The target is a plasmid stabilization protein from Rhodospirillales.

Target sequence: MKQLSAMPRADATRLLDRLEEIALAPEVQHPNVLPLVGTPGSFRVRQGDWRAVFSIEEGDVVVERVAHRREVYR

Starting nanobody, numbered sequentially along the chain: EVQLVESGGGLVQPGGSLTLSCAASGFDFSFYAMAWYRQAPGKKRELVAGITTSLTTGYMDSVKGRFTISRDNAKNSVYLQMNSLRAEDTAVYYCARKNVRRAGSNDPISSWGQGTLVTVSS

Modelled complex:
Amino acid sequence: MKQLSAMPRADATRLLDRLEEIALAPEVQHPNVLPLVGTPGSFRVRQGDWRAVFSIEEGDVVVERVAHRREVYR
Amino acid sequence: EVQLVESGGGLVQPGGSLTLSCAASGFDFSFYAMAWYRQAPGKKRELVAGITTSLTTGYMDSVKGRFTISRDNAKNSVYLQMNSLRAEDTAVYYCARKNVRRAGSNDPISSWGQGTLVTVSS
Repeated sequence: MKQLSAMPRADATRLLDRLEEIALAPEVQHPNVLPLVGTPGSFRVRQGDWRAVFSIEEGDVVVERVAHRREVYR
Repeated sequence: EVQLVESGGGLVQPGGSLTLSCAASGFDFSFYAMAWYRQAPGKKRELVAGITTSLTTGYMDSVKGRFTISRDNAKNSVYLQMNSLRAEDTAVYYCARKNVRRAGSNDPISSWGQGTLVTVSS
């Protein structure tokens, strides 16, 4: 809850829409989606100034973290 | 509990049209992306069309221009208008809720209906 609620509303809507598009066709490669280095099975997507780290579990997009581009991502 | 009930399947001639409906209950429908999948005998289930909560739509290449997905959040329903049907569109069609969830949440995983059969035959 905290990560998405800390975003400006328009940015949160755009990021969620992007994640929903990925969830609709998780088996297809998506532009701007890359494997997360050092964390097998996890991916990152960039949408504007924001990034989300997620995994695919049984067809779901499972969001692990959302961060602004200027923040150190763990 | 999450329920998805498909309807509108049937037998139709090539070139014909059908409208599939999916009635959803047991969750806050307006917060979820919805999709139609299909599975023909001996084949893998494949995505046909999807619609996001912001009404962005996507289609597999072979149905673009022929199929239209839509949703009505007031009726908790998603629809698939299928036009110019072909024999290769014969399949069981499934409505699906697609989930974007947080790690560690108790949200249900993606859910599927029981399917509705569409047969396109002369």

All structures and effects of edits described here are computed predictions, not measurements.

## S54K

Does S54K help or harm predicted binding? It harms it. The binder's Ser54, in CDR2, hydrogen-bonds to Asp17 on a target helix. Lysine might seem a natural partner for aspartate, but this variant cannot be placed reliably on the target, perhaps because the side chain is too long for the site.

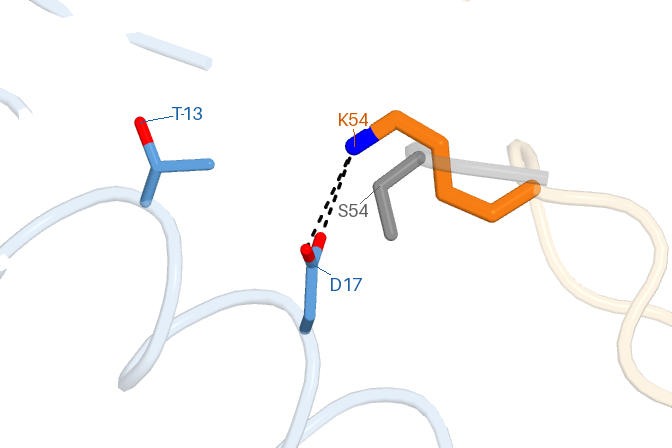
S54K beside the target's Thr13 and Asp17, with the old side chain gray, the new one orange and target residues blue. The close-ups each come from a single predicted structure, whose polar contacts are dashed; the discussion ignores those that don't recur across predictions.

## T52H

In the model, does T52H tighten or loosen the complex? It loosens it. The binder's Thr52, also in CDR2, hydrogen-bonds to the target's Asp17 and rests against Asp17 and Glu20. With histidine no dependable pose emerges, which suggests that a ring fits poorly so close to the helix.

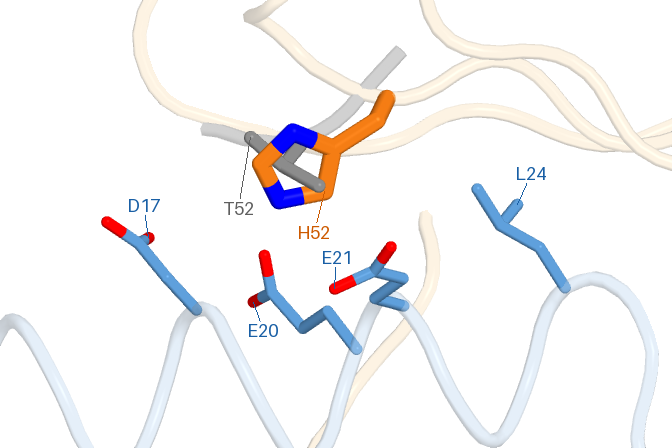
T52H with the target's Asp17, Glu20, Glu21 and Leu24.

## N99P/I109Y

Is N99P/I109Y, in CDR3, favourable or unfavourable for predicted binding? Neither; it looks neutral. The binder's Asn99 touches the target's Asp60 and makes a backbone hydrogen bond with Val61, whereas Pro99 meets Leu16 in a shifted pose. The binder's Tyr109 finds no lasting partner, and contacts elsewhere are both lost and gained, possibly cancelling out.

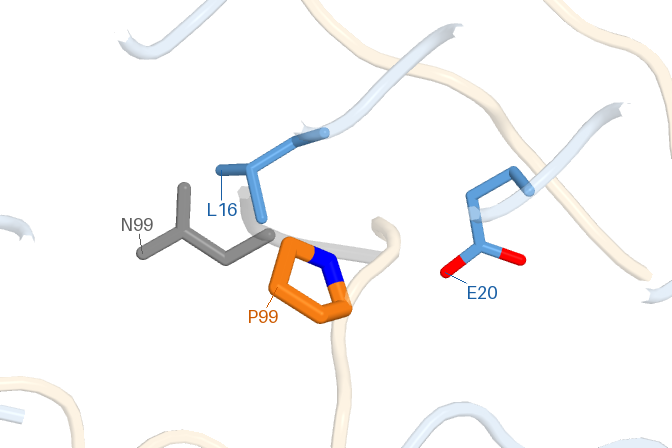
N99P near the target's Leu16 and Glu20, with the old binder laid onto the new pose.

## S110I

Does S110I weaken binding? No, predicted binding looks unaffected. The binder's Ser110 hydrogen-bonds to the target's Asp60 through both backbone and side chain, while isoleucine only leans on it. The pose shifts, and new hydrogen bonds, such as that from the binder's Tyr37 to Asp60, may compensate.

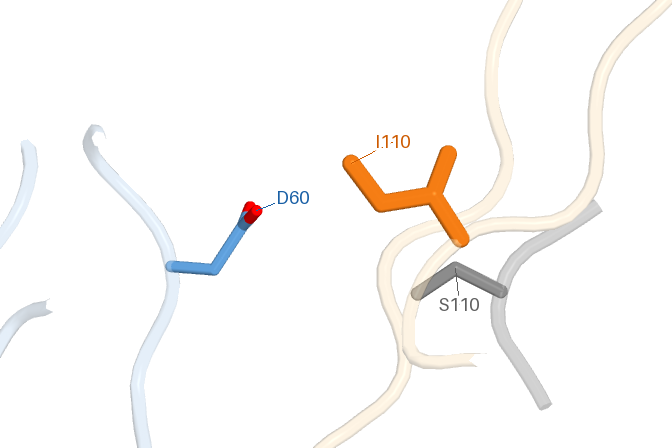
S110I beside the target's Asp60, with the old binder laid onto the new pose.

## P108H

Is P108H predicted to help or harm? Neither, really. Proline and histidine at this CDR3 position both merely graze the target's Asp60, so little seems to depend on the choice.

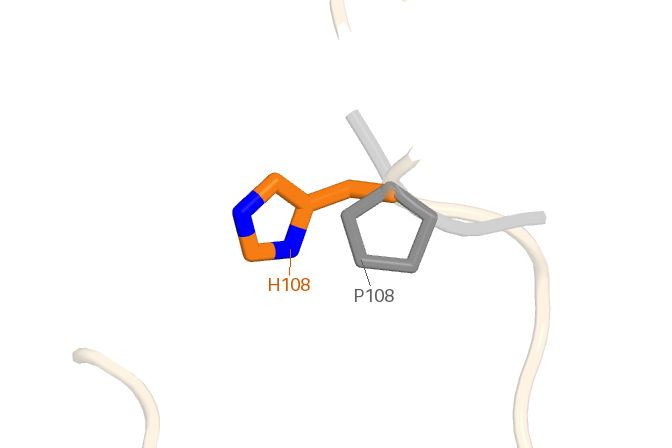
P108H, with no target residue near enough to draw.

## R102L/I109H

Does R102L/I109H tighten or loosen the modelled complex? Neither; it holds about as well as before. The binder's Leu102 keeps arginine's contact with the target's Met1 and adds Val63, while His109 gains a hydrogen bond to the target's Glu58. The binder's Lys98, however, loses touch with the target's Ala23. New contacts need not add up to a gain.

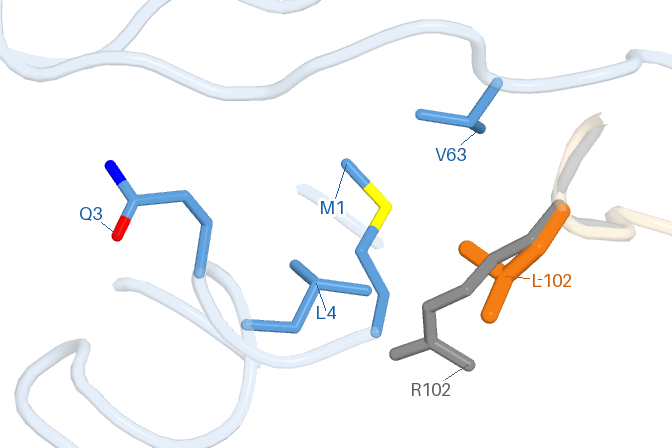
R102L among the target's Met1, Gln3, Leu4 and Val63.

## A33H/R102Q

Is A33H/R102Q favourable or unfavourable in the prediction? Unfavourable. The binder's Ala33, in CDR1, lies against the target's Glu20, and Arg102 against the target's Met1; with both replaced, the pose becomes uncertain. Histidine may crowd the helix, but the effects of the two edits cannot be separated.

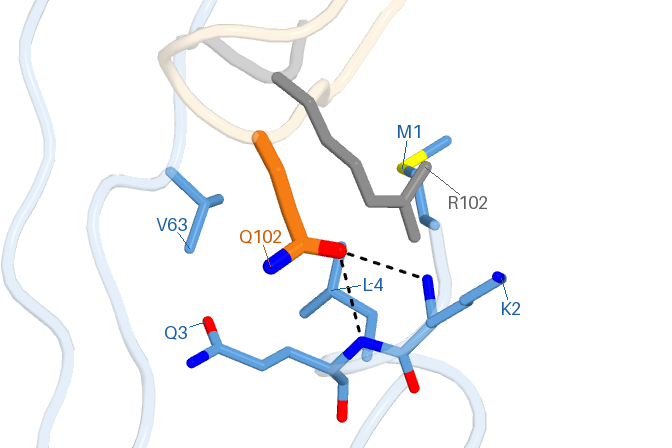
R102Q with the target's Met1, Lys2, Gln3, Leu4 and Val63.

## N99R

Does N99R weaken predicted binding? No, it looks unchanged. Arginine only skims the target's Asp60 and Val61, giving up asparagine's packing and backbone hydrogen bond, so those contacts appear dispensable. No edit has been kept, and the starting nanobody is still the parent sequence.

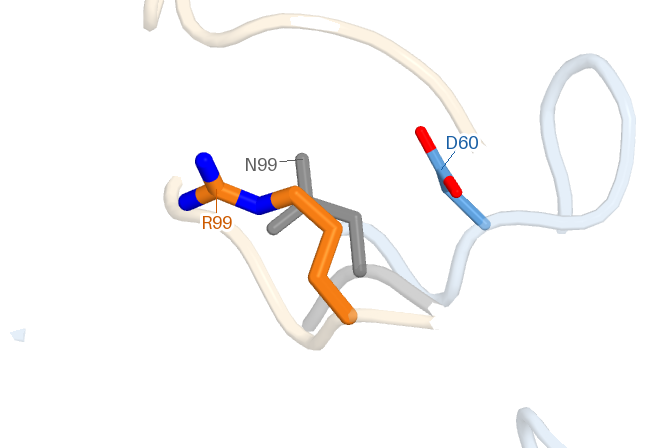
N99R beside the target's Asp60.

## A33P/R102F

Does A33P/R102F help or harm computed binding? It helps, and this variant becomes the parent sequence. The binder's Pro33 retains the contact with the target's Glu20 and also reaches Leu24. Where Arg102 met only the target's Met1, Phe102 lies across Met1, Leu4 and Val63. Both edits plausibly bury more hydrophobic surface, though neither can be credited alone.

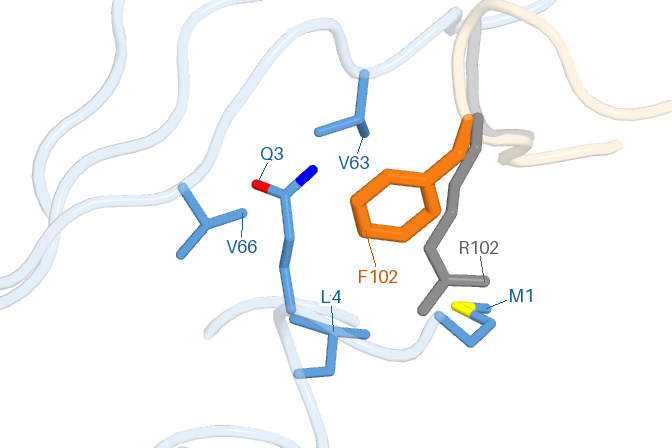
R102F among the target's Met1, Gln3, Leu4, Val63 and Val66.

## G50D

In the model, does G50D tighten or loosen the complex? It loosens it greatly. The binder's Gly50, in CDR2, sits just at the edge of the target's Leu24, and the aspartate variant has no trustworthy pose. A likely reason is that it forces a charge into a cramped space beside a hydrophobic side chain.

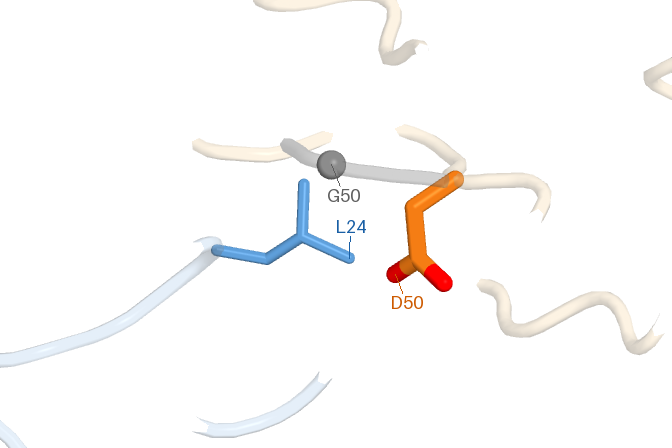
G50D beside the target's Leu24.

## G58L

Is G58L, at another CDR2 glycine, favourable or unfavourable for predicted binding? Favourable, and it joins the parent sequence. The binder's Gly58 has no consistent contact with the target, but leucine reaches the target's Leu24. Covering one nonpolar side chain with another shields both from water, which probably accounts for the gain.

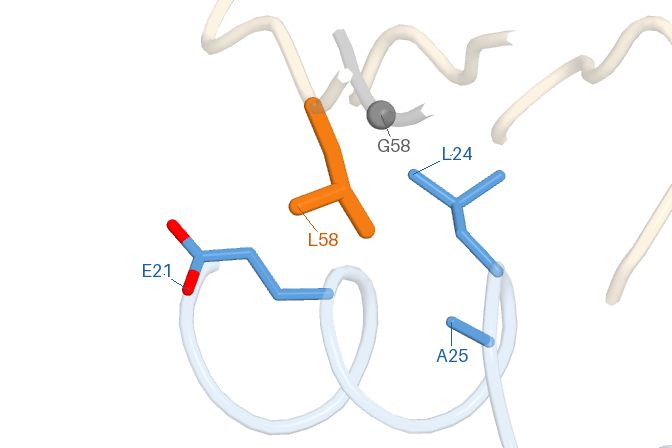
G58L with the target's Glu21, Leu24 and Ala25.

## S54N/I109K

Does S54N/I109K weaken binding? No, it is predicted to strengthen it, and both edits are carried forward. In the current parent sequence Ser54 only brushes the target helix, whereas Asn54 settles against its Asp17. The binder's Lys109, like isoleucine, stays at the fringe of the target's Glu58 and Asp60, although its positive charge may suit them. Either edit could be responsible, and the gain comes despite the binder's Asn99 losing its backbone hydrogen bonds.

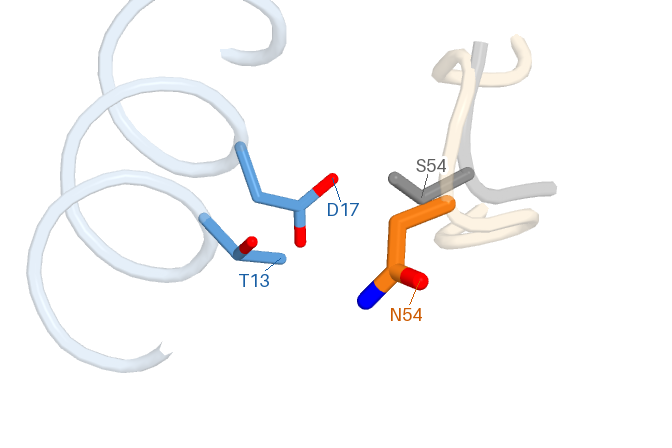
S54N beside the target's Thr13 and Asp17.

## T52S/T53V

Does T52S/T53V help or harm predicted binding? It harms it badly. The binder's Ser52 loses threonine's hydrogen bond to the target's Asp17 and its packing along the helix. Valine resembles the binder's Thr53 in shape but lacks the hydroxyl, and the hydrogen bonds to the target's Glu20 vanish. The binder's Thr56 also lets go of Asp17, so these conservative edits together seem to undo a polar network.

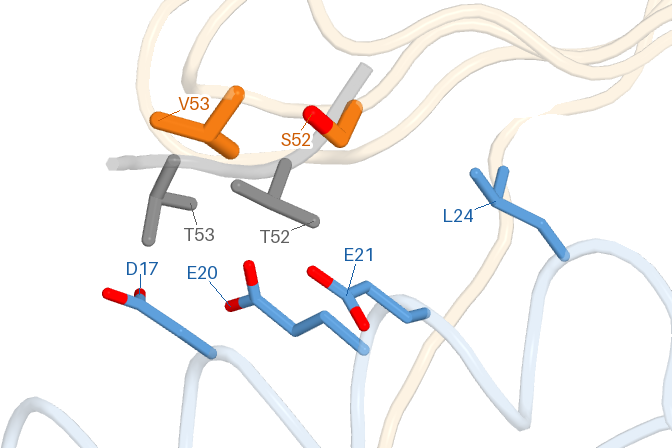
T52S/T53V with the target's Asp17, Glu20, Glu21 and Leu24.

## T52A

Does T52A alone tighten or loosen the modelled complex? It loosens it. Alanine cannot hydrogen-bond to the target's Asp17 and hardly reaches the helix, and the binder's Thr56 again loses its own bond. Since histidine also fares poorly, this position appears to need threonine's particular combination of hydroxyl and compact bulk.

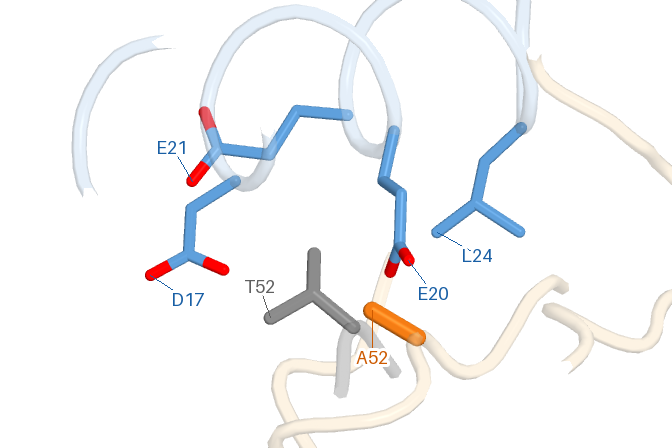
T52A with the target's Asp17, Glu20, Glu21 and Leu24.

## K98S

Is K98S favourable or unfavourable for computed binding? Unfavourable. The binder's Lys98, in CDR3, lies against the target's Leu24 and hydrogen-bonds to the backbone of Gly59. Serine keeps neither interaction, presumably because it lacks lysine's long nonpolar stem and the reach of its amine.

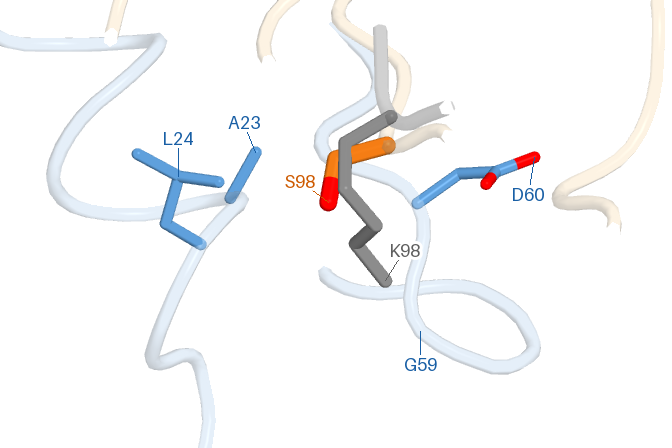
K98S with the target's Ala23, Leu24, Gly59 and Asp60.

## R101L

Does R101L weaken predicted binding? No, it looks unaffected, and the parent sequence keeps arginine. The binder's Leu101 trades a salt bridge with the target's Asp60 for packing against Asp60 and Val62. Backbone hydrogen bonds to the target's Val61 and Val63 survive, suggesting that strand pairing matters more here than charge.

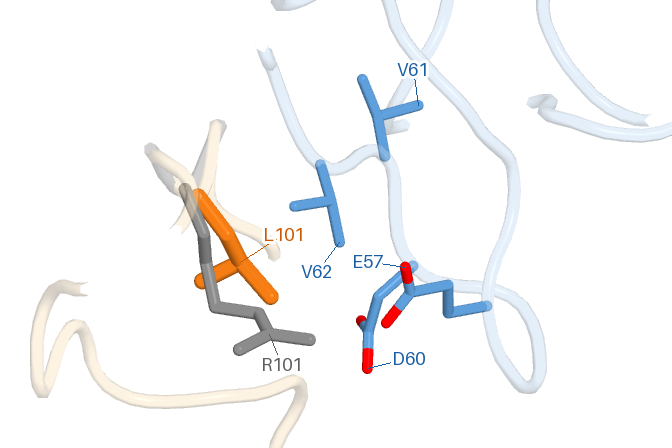
R101L with the target's Glu57, Asp60, Val61 and Val62.

## P33N

Is P33N expected to help or harm binding? It harms it severely. The binder's Pro33 fits against the target's Glu20 and Leu24, while asparagine scarcely meets either. The binder's Thr52 also loses its hold on the target's Asp17 and Glu20, so a polar side chain here may unseat the neighbouring loop.

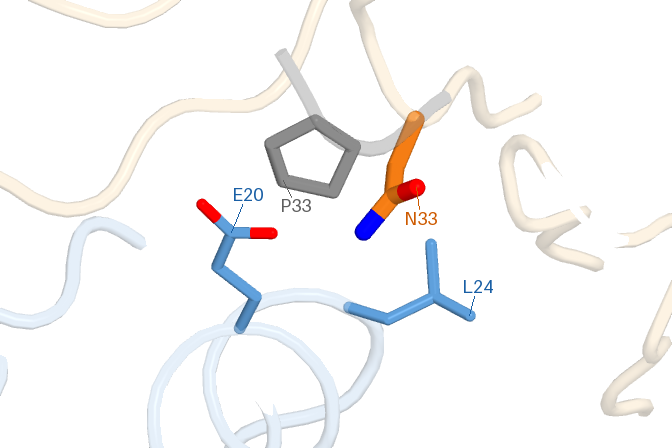
P33N beside the target's Glu20 and Leu24.

## N99P

In the model, does N99P on its own tighten or loosen the complex? It tightens it, and the edit enters the parent sequence. Both side chains make only glancing contact with the target's Ala23 and Val61, so local contacts do not explain the result. Elsewhere, the binder's Tyr37 gains a hydrogen bond to the target's Glu27, and Lys98 regains the target's Ala23.

Proline may stiffen CDR3 in a useful shape. Any such benefit seems to depend on context, since N99P/I109Y is neutral in the starting nanobody.

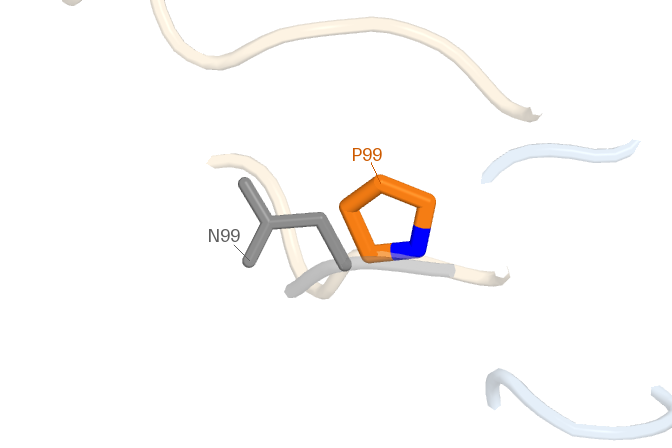
N99P, with no target residue close enough to show.

## T53N/V100Q

Is T53N/V100Q favourable or unfavourable for predicted binding? Strongly unfavourable. In the parent sequence, Thr53 hydrogen-bonds to the target's Glu20 and Val100 nestles against the target's Leu19 and Glu20. The variant yields no reliable pose. Longer amide side chains may fit poorly against the helix, though either edit could carry the blame.

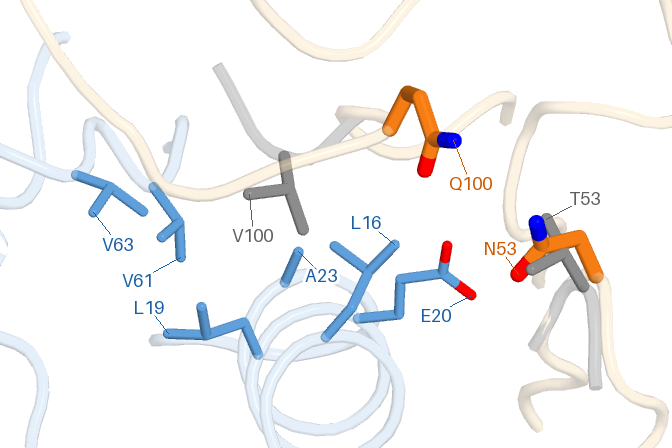
T53N/V100Q laid onto the earlier design's pose, with the target's Leu16, Leu19, Glu20, Ala23, Val61 and Val63.

## What this target wants

The best design carries A33P/S54N/G58L/N99P/R102F/I109K. Its interface is modelled with confidence, and it is predicted to bind far better than the starting nanobody.

Final sequence: EVQLVESGGGLVQPGGSLTLSCAASGFDFSFYPMAWYRQAPGKKRELVAGITTNLTTLYMDSVKGRFTISRDNAKNSVYLQMNSLRAEDTAVYYCARKPVRFAGSNDPKSSWGQGTLVTVSS

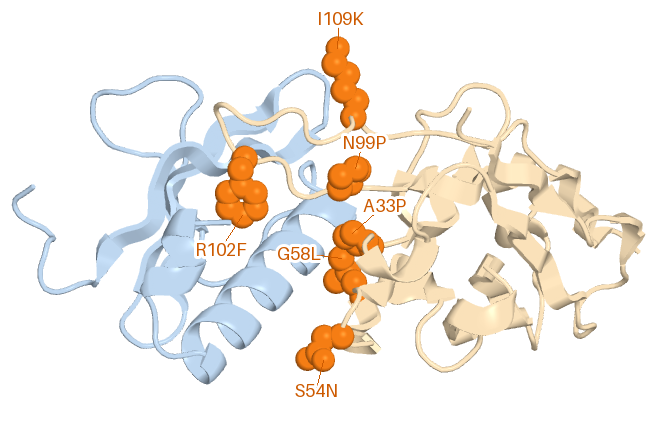
The final complex, with the target pale blue, the binder pale orange and side chains that differ from the start as orange spheres.

Along the acidic face of the target helix, the predictions favour compact hydrogen-bonding side chains: the binder's Thr52 and Thr56 for Asp17, and its Thr53 for Glu20, with Asn54 alongside. Around the target's Leu24 they favour nonpolar cover, supplied by the binder's Pro33, Leu58 and long Lys98, with glycine left at position 50.

In CDR3, they favour a backbone that pairs with the target's Val61 and Val63 through binder positions 101 and 103, preceded by Pro99 and a hydrophobic Val100. The best design also sets Phe102 against the target's Met1, Leu4 and Val63, and Lys109 in a salt bridge with the target's Glu58, although each of those edits was tested only with a partner. Binder positions 101, 108 and 110 tolerate the replacements tried.

The predictions argue against replacing the binder's Thr52, shortening Lys98, or placing asparagine at 33, aspartate at 50 or lysine at 54. Its Thr53 also looks best left alone, since both paired edits that remove it are predicted to bind far worse.